The target is a dioxygenase from Neisseriaceae, possibly just one domain of it.

Target sequence: MSELTDYFRNEAPGAAAETLDFWLHECSLDEAPTAVEVAEWQAVFAARGGKFLRLAEQCRQWLAEEGA

Starting antibody Fv, numbered sequentially along each chain: VH: EVQLVESGGGLVQPGGSLRLSCAASGFTDSSPSMHWVRQAPGKGLEWVAYIGKTGSLLSYADSVKGRFTISADTSKNTAYLQMNSLRAEDTAVYYCARGSERSTLYDAYWGQGTLVTVSS VL: DIQMTQSPSSLSASVGDRVTITCRASQSIFSYLAWYQQKPGKAPKLLIYSASSLQSGVPSRFSGSRSGTDFTLTISSLQPEDFATYYCQQTLTPRWTFGQGTKVEIK

A model of the two together, with the target as the first chain:
Amino acid sequence: MSELTDYFRNEAPGAAAETLDFWLHECSLDEAPTAVEVAEWQAVFAARGGKFLRLAEQCRQWLAEEGA
Amino acid sequence: EVQLVESGGGLVQPGGSLRLSCAASGFTDSSPSMHWVRQAPGKGLEWVAYIGKTGSLLSYADSVKGRFTISADTSKNTAYLQMNSLRAEDTAVYYCARGSERSTLYDAYWGQGTLVTVSS
Amino acid sequence: DIQMTQSPSSLSASVGDRVTITCRASQSIFSYLAWYQQKPGKAPKLLIYSASSLQSGVPSRFSGSRSGTDFTLTISSLQPEDFATYYCQQTLTPRWTFGQGTKVEIK
């Protein structure tokens, strides 16, 4: 289980959104998460629902782009 | 040689504004990514603001949110901190800092700092 | 926000002493932690990244370690140039918070 998966399981929507944006888009390629890790995050956000559904969609879009 | 140089500090009255600049040179990328970190006289380091390499992630400390705006001009390799509604507690040396292209989590590069004094 | 609490706030030590500084995170940050050294009138200098990795050009007497949310910076044999203030910083999430600092002074 990815270290950030536990963070995303418990964090408030605003802080989670900033953190997700950094790790998906702002860190270097050498620091980038794996597709397995981002899929775990997507499942966490989908299960949390509500405001987290937008974050799940961001993960899905990233996976679709990186899966190519 | 990699270098960060801050400028724009000075004396300003409470309620006033200043714009700080951080000019970057010698980096192999043109990333606008930058942190601003401040240090009040005799106090510790306080992270203030961040702009990510895409320019779209902007993050601020609660103490400055709504008053400070970070931005960047990649054509000039320069980041900016627009400081509005300044207060006495904003008095500090302001540093810009960033990581390397491959290691963005850790600030290996720092400028010399620029002093901002907010006083009547 | 993730808070970083350093201890002690200051300490006095002699050249040759083993010095230990601790930093505690308010929640798990795994190994996303940096240590910086700052001398008066100078910018901070990165010493340790990823909790335990030594930055290039930093003497091997500096080391970092992690136990859960507790992080330790150790100077195995204090040298005259090591009298400075040391800061930890979490790097897991935006708002890259610093600890309040530990000043190491000559005894």
């Amino acid at each position: 289980m990815s270290e950030l998966t536990d963070y995303f399981r418990n964090e408030a929507p605003g802080a989670a959104a900033e953190t997700l944006d950094f790790w998906l888009h702002e860190c270097s390629l050498d620091e980038a998460p794996t597709a397995v890790e981002v899929a775990e995050w997507q499942a966490v956000f989908a299960a949390r629902g509500g405001k987290f559904l937008r974050l799940a969609e961001q993960c899905r879009q990233w996976l679709a782009e990186e899966g190519a | 040689e990699v270098q960060l140089v801050e400028s724009g500090g000075g004396l300003v009255q409470p309620g006033g504004s200043l714009r700080l600049s951080c000019a970057a040179s010698g980096f192999t990328d043109s990333s606008p990514s930058m942190h601003w970190v401040r240090q009040a006289p005799g106090k510790g380091l306080e992270w203030v603001a961040y702009i990510g390499k895409t320019g779209s992630l902007l993050s601020y400390a609660d103490s400055v949110k709504g008053r400070f705006t970070i931005s960047a001009d990649t054509s000039k390799n320069t980041a900016y901190l627009q400081m509005n509604s300044l207060r006495a507690e904003d008095t500090a040396v302001y540093y810009c800092a960033r990581g390397s292209e491959r290691s963005t989590l850790y600030d290996a590069y720092w400028g010399q700092g620029t002093l901002v004094t907010v006083s009547s | 926000d993730i808070q970083m609490t350093q201890s002690p706030s200051s300490l006095s030590a002699s050249v040759g002493d083993r010095v230990t500084i601790t930093c505690r995170a308010s929640q798990s940050i795994f190994s996303y932690l940096a240590w910086y050294q700052q001398k008066p009138g100078k910018a901070p200098k990165l010493l340790i990244y990823s909790a335990s990795s030594l930055q290039s050009g930093v003497p091997s007497r500096f080391s970092g370690s992690r136990s859960g949310t507790d992080f330790t910076l150790t100077i195995s044999s204090l040298q005259p140039e090591d009298f400075a203030t040391y800061y930890c910083q979490q790097t897991l999430t935006p708002r890259w918070t610093f600890g309040q600092g530990t000043k190491v002074e000559i005894k």

Every structure and binding effect here comes from computation, and none from measurement.

We begin with light F30→W + light L92→M. The phenylalanine rests against target E3, while the leucine touches target L4 and makes a backbone hydrogen bond to W23. Here the pair raises predicted binding, giving us a new incumbent. The tryptophan stays on E3, and the methionine keeps the leucine's contacts while adding E3 and Y7. A longer, flexible side chain may cover this helix better, though we cannot divide the credit.

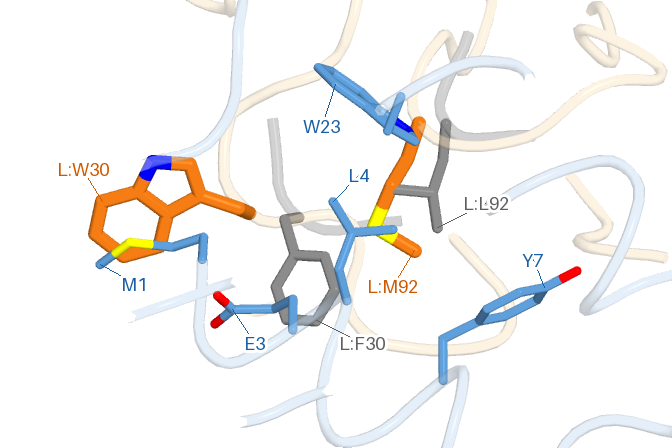
Light L92→M and light F30→W near target E3, L4, Y7 and W23, with old side chains gray, new ones orange and target residues blue. In every panel, a dashed line is a polar contact in that particular model; the discussion ignores those that don't recur across predictions.

Next comes heavy T104→P + light W30→F. The threonine hydrogen-bonds to target E31 through both backbone and side chain, and the tryptophan lies against E3. This step renders the binder much less potent in the prediction, so the incumbent stays. The phenylalanine still meets E3, but proline, lacking both a hydroxyl and an amide hydrogen, merely leans on S28 and E31. Heavy R102 and L105 lose backbone bonds too, which suggests a disturbed CDR-H3 loop.

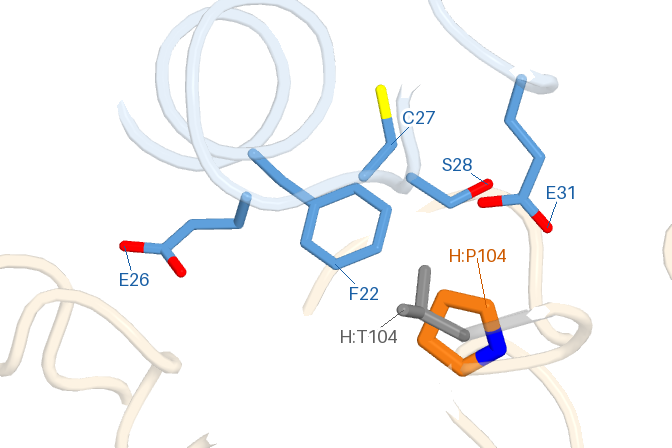
Heavy T104→P with target F22, E26, C27, S28 and E31.

Now take heavy D107→L + light W96→R. The aspartate has no lasting hold on the target, and the tryptophan sits against target F22. The expected effect on affinity is beneficial, and both swaps carry forward. The leucine stays clear of the target and the arginine only grazes F22, which light P94 now touches. These contacts hardly explain the gain, though losing a negative charge and adding a positive one may suit so acidic a target.

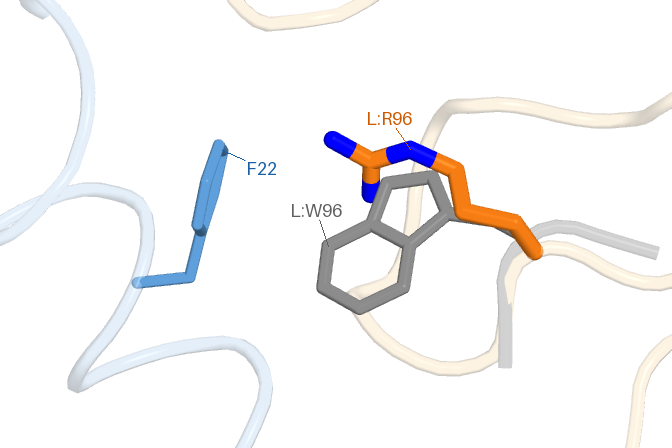
Light W96→R with target F22.

With heavy S56→H + heavy E101→L, we change residues that only brush target E26 and S28, respectively. The short version is likely no change in binding, and we keep the incumbent. Heavy R102 loses some packing against target D30, but both newcomers remain on the fringe, presumably too loosely engaged to matter.

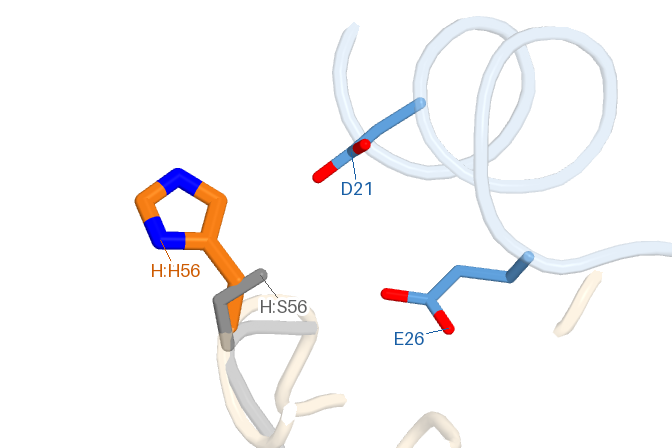
Heavy S56→H with target D21 and E26.

Consider heavy L57→W + light Y32→I. The leucine nestles among target E18, D21, F22 and E26, and the tyrosine lies against W23. Here modelled binding falls sharply, and neither swap stays. Both replacements keep those partners, and the tryptophan adds a hydrogen bond to D21. However, heavy T54 loses its packing and backbone bond with E26. The bulky ring may displace its own loop, and the smaller isoleucine may cover W23 less well.

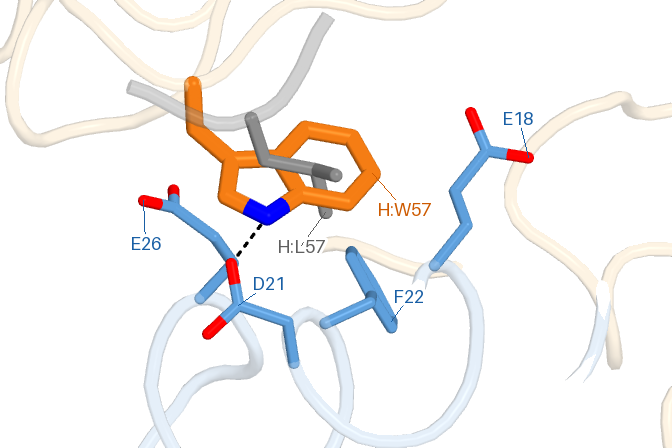
Heavy L57→W with target E18, D21, F22 and E26.

The same swap appears in heavy L57→W + heavy L58→I, where the first leucine holds that same patch and the second only skims target E18. The pair renders the binder far less potent by prediction, and we drop it. The tryptophan again bonds to D21 but misses F22, while the isoleucine drifts free. Heavy Y50 loses F22, and heavy T54 loses its hydrogen bonds to E26. Seeing T54 disturbed again points toward the tryptophan, although it is never tested alone.

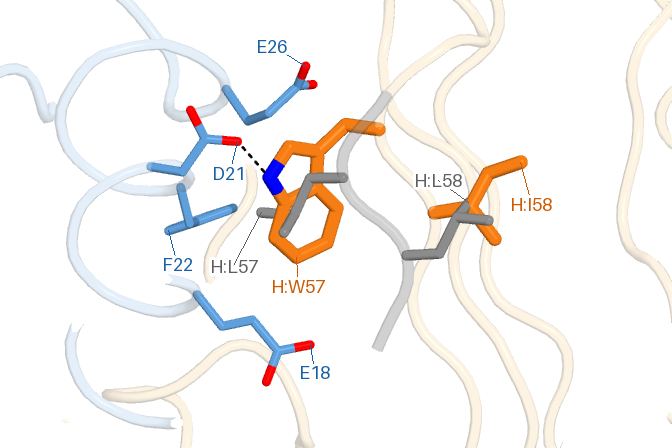
Heavy L57→W and heavy L58→I with target E18, D21, F22 and E26.

We turn to heavy G52→Y + heavy R102→K. The glycine scarcely reaches target E26, while the arginine has a backbone bond to S28 and a salt bridge with D30. The predicted effect on affinity is strongly detrimental, leaving the incumbent in place. Lysine keeps the S28 bond but loses D30, perhaps for want of arginine's reach. The tyrosine presses against F22 and E26, apparently crowding its neighbors: heavy Y50 loses F22, and heavy K53 and T54 lose their backbone bonds to E26.

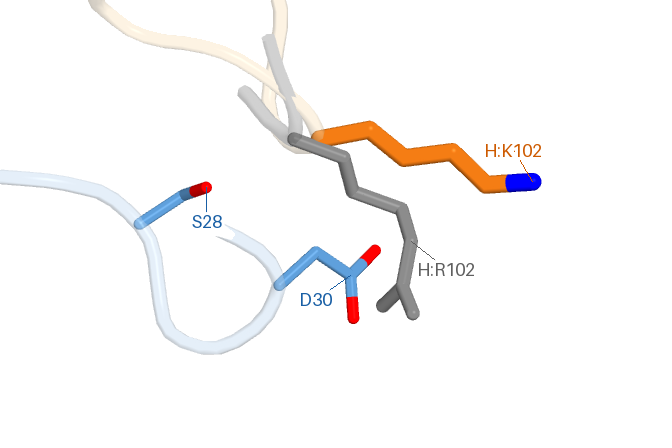
Heavy R102→K with target S28 and D30.

This step combines heavy L57→N + light Q27→F + light W30→H + light T93→M. The leucine spans target E18, D21, F22 and E26, the glutamine grazes Y7 and E11, the tryptophan meets E3, and the threonine touches Y7. In short, binding is likely much worse, and we keep none of them. The asparagine bonds to D21 but gives up E18 and F22. The phenylalanine settles against D6 and Y7, while the histidine and methionine retain their partners. Lost nonpolar cover is a plausible cause, but we cannot single out a swap.

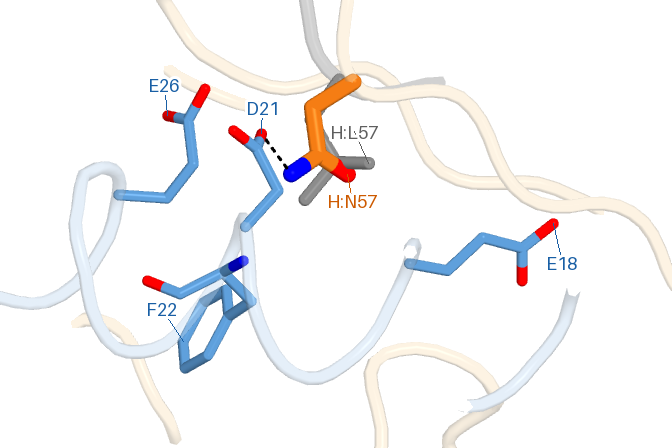
Heavy L57→N with target E18, D21, F22 and E26.

On to heavy L105→H + light S28→N. The leucine fits against target F22, W23 and E31, with a backbone bond to E31, and the serine hydrogen-bonds to target E3. Here computed binding goes down, so the incumbent holds. The histidine adds a contact with C27 but loses the backbone bond, the asparagine lets go of E3, and heavy T54 loosens on E26. A polar ring may suit this aromatic patch less well than leucine does.

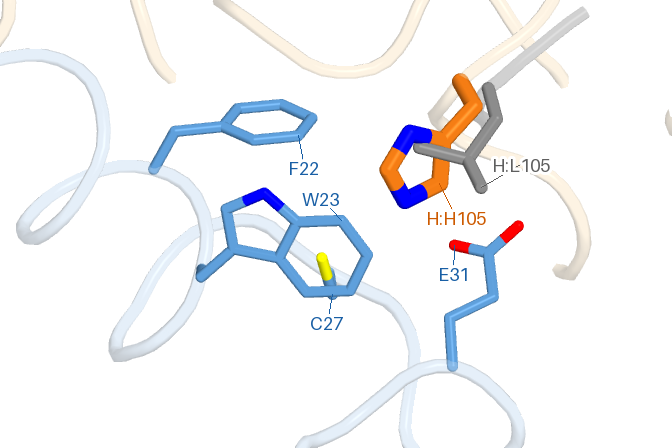
Heavy L105→H with target F22, W23, C27 and E31.

In heavy L105→S + light Y32→W, both outgoing residues touch target W23, and the leucine also meets F22 and E31. The swaps are predicted to render the binder much less potent, and we set them aside. The serine hydrogen-bonds to E31 but abandons both aromatic rings, while the tryptophan touches W23 and E31. Extra polar bonds apparently cannot replace the leucine's hydrophobic contact, though the tryptophan may contribute to the loss.

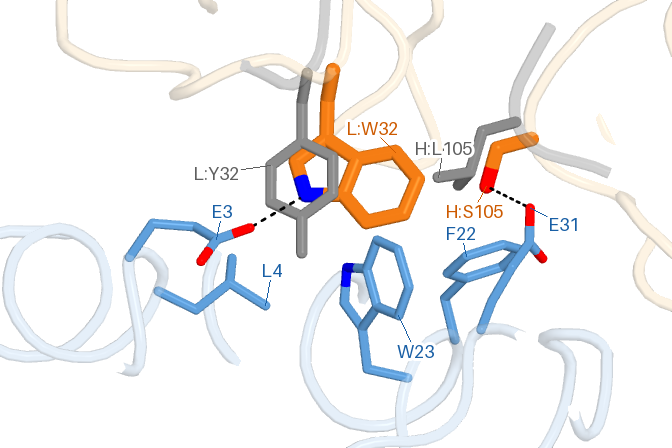
Heavy L105→S and light Y32→W with target E3, L4, F22, W23 and E31.

Now we have heavy K53→S + heavy T54→S + light W30→Y + light M92→L. The lysine and threonine grip target E26, and the lysine also bonds to the backbone of C27. The tryptophan meets E3, and the methionine touches L4, Y7 and W23. The modelled effect on affinity is severely detrimental, so nothing carries forward. Both serines hydrogen-bond to E26, but the packing there and the C27 bond disappear. The light-chain replacements keep their partners, with tyrosine adding a bond to E3's backbone. Lost bulk and positive charge beside E26 may be the main cost.

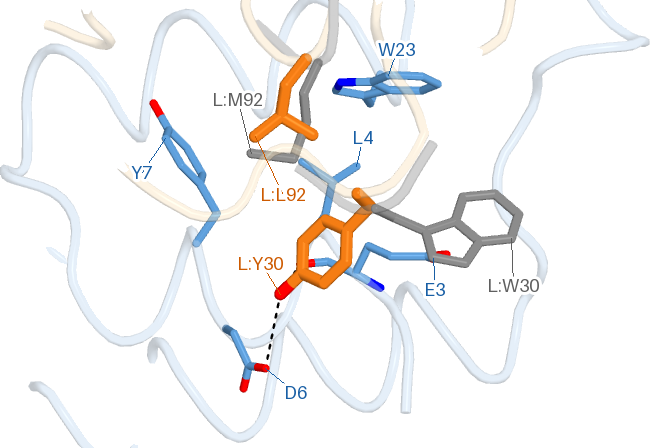
Light M92→L and light W30→Y with target E3, L4, D6, Y7 and W23.

Next is heavy L57→F + heavy E101→D. The leucine lies among target E18, D21, F22 and E26, and the glutamate just skirts S28. The short version is that binding likely stays the same, as does the incumbent. Phenylalanine keeps the leucine's partners without disturbing heavy T54, and aspartate remains peripheral. There seems to be room for a modest ring, with no evident reward.

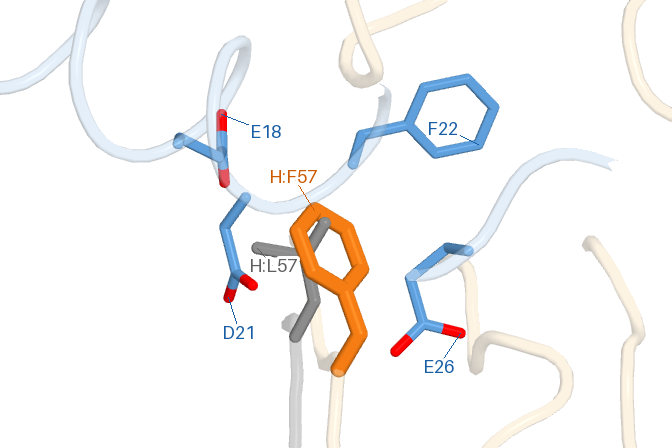
Heavy L57→F with target E18, D21, F22 and E26.

Let us look at heavy L58→S + heavy R102→F + heavy L105→I + light M92→L. Heavy L58 brushes target E18, the arginine engages S28 and D30, heavy L105 holds F22, W23 and E31, and the methionine meets L4, Y7 and W23. Here predicted binding drops steeply, and the incumbent stands. The serine and the new leucine change little. Phenylalanine cannot form the D30 salt bridge, and isoleucine keeps the packing but loses the backbone bond to E31. Both losses echo earlier steps and probably matter.

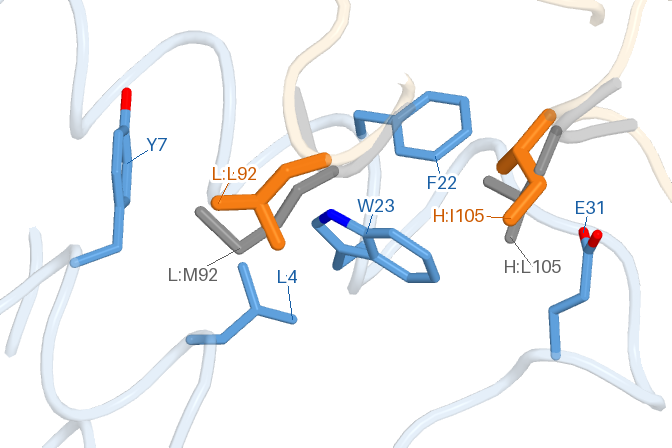
Light M92→L and heavy L105→I with target L4, Y7, F22, W23 and E31.

Then comes light W30→H + light P94→Y. The tryptophan rests on target E3, and the proline tucks against E18, T19 and F22. This renders the binder far less potent in the model, and we discard both. The histidine stays with E3. The tyrosine lies against A15 and E18 and makes a backbone bond to T19, but leaves F22. Over on the other chain, heavy T54 loses E26 entirely, so the binder may be shifting its seat.

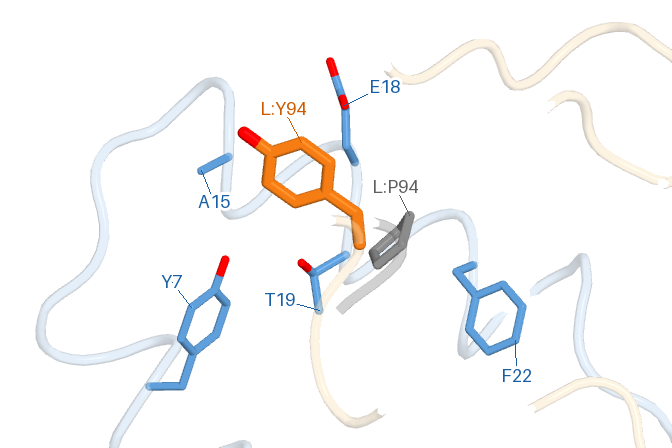
Light P94→Y with target Y7, A15, E18, T19 and F22.

Take heavy D29→Y + heavy S56→R + heavy L57→P + light S31→N. Heavy D29 and light S31 have no persistent target partners, heavy S56 grazes target E26, and the leucine covers E18, D21, F22 and E26. The expected effect on affinity is beneficial, and this becomes the incumbent. The tyrosine, proline and asparagine make no lasting contacts, but the arginine forms salt bridges with both D21 and E26. Heavy L58 now meets E26, and light R95 pairs with E18. Charge pairing plausibly outweighs the leucine's lost contacts, perhaps with proline reshaping the loop, though no swap is isolated.

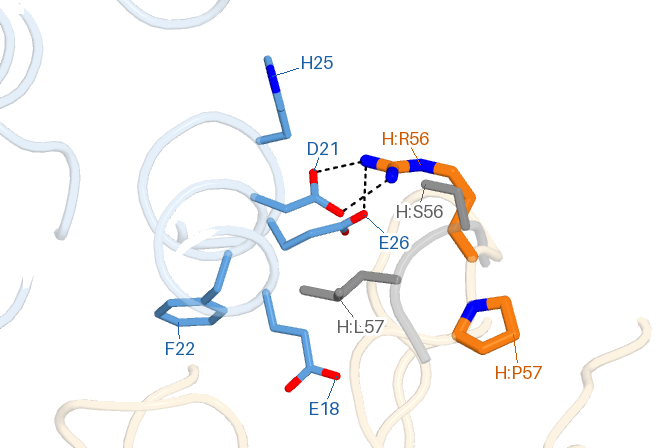
Heavy L57→P and heavy S56→R with target E18, D21, F22, H25 and E26.

That design is the best overall, with a confidently modelled interface and far better predicted binding than the start. It carries heavy D29→Y + S56→R + L57→P + D107→L and light F30→W + S31→N + L92→M + W96→R.

Final sequence: VH: EVQLVESGGGLVQPGGSLRLSCAASGFTYSSPSMHWVRQAPGKGLEWVAYIGKTGRPLSYADSVKGRFTISADTSKNTAYLQMNSLRAEDTAVYYCARGSERSTLYLAYWGQGTLVTVSS VL: DIQMTQSPSSLSASVGDRVTITCRASQSIWNYLAWYQQKPGKAPKLLIYSASSLQSGVPSRFSGSRSGTDFTLTISSLQPEDFATYYCQQTMTPRRTFGQGTKVEIK

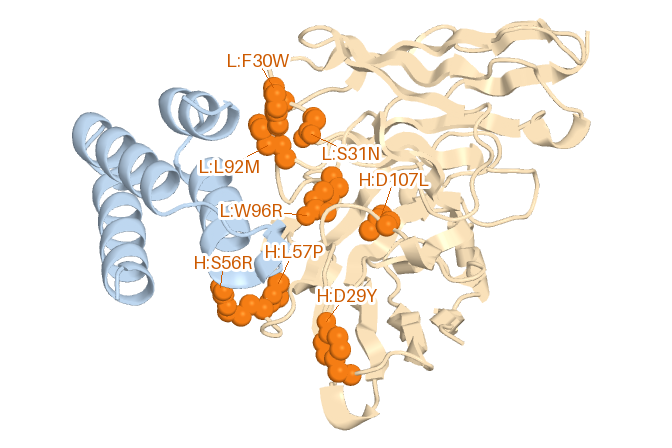
The final complex, with the target pale blue, the binder pale orange and side chains that differ from the start as orange spheres.

So what does this target want? The predictions favor positive charges and hydrogen bonds at its acidic residues: heavy R56 at D21 and E26, heavy K53 and T54 at E26, heavy R102 at D30, heavy T104 at E31, and light R95 with heavy S59 at E18. Around target F22 and W23 they favor nonpolar cover from heavy L105 and Y50 and light Y32 and P94. Along the target's first helix, they favor light W30 and M92, with light S28 bonding to E3.

Heavy 101 seems tolerant, and heavy 57 accepts leucine, phenylalanine or, alongside heavy R56, proline. With the caution that swaps always come in groups, the predictions argue against bulky rings at heavy 52 or light 94, tryptophan or asparagine at heavy 57, proline at heavy 104, polar residues at heavy 105, and replacing heavy R102. An added hydrogen bond is not enough in itself, and every design that loses the backbone bond from heavy T54 to target E26 is predicted to bind worse.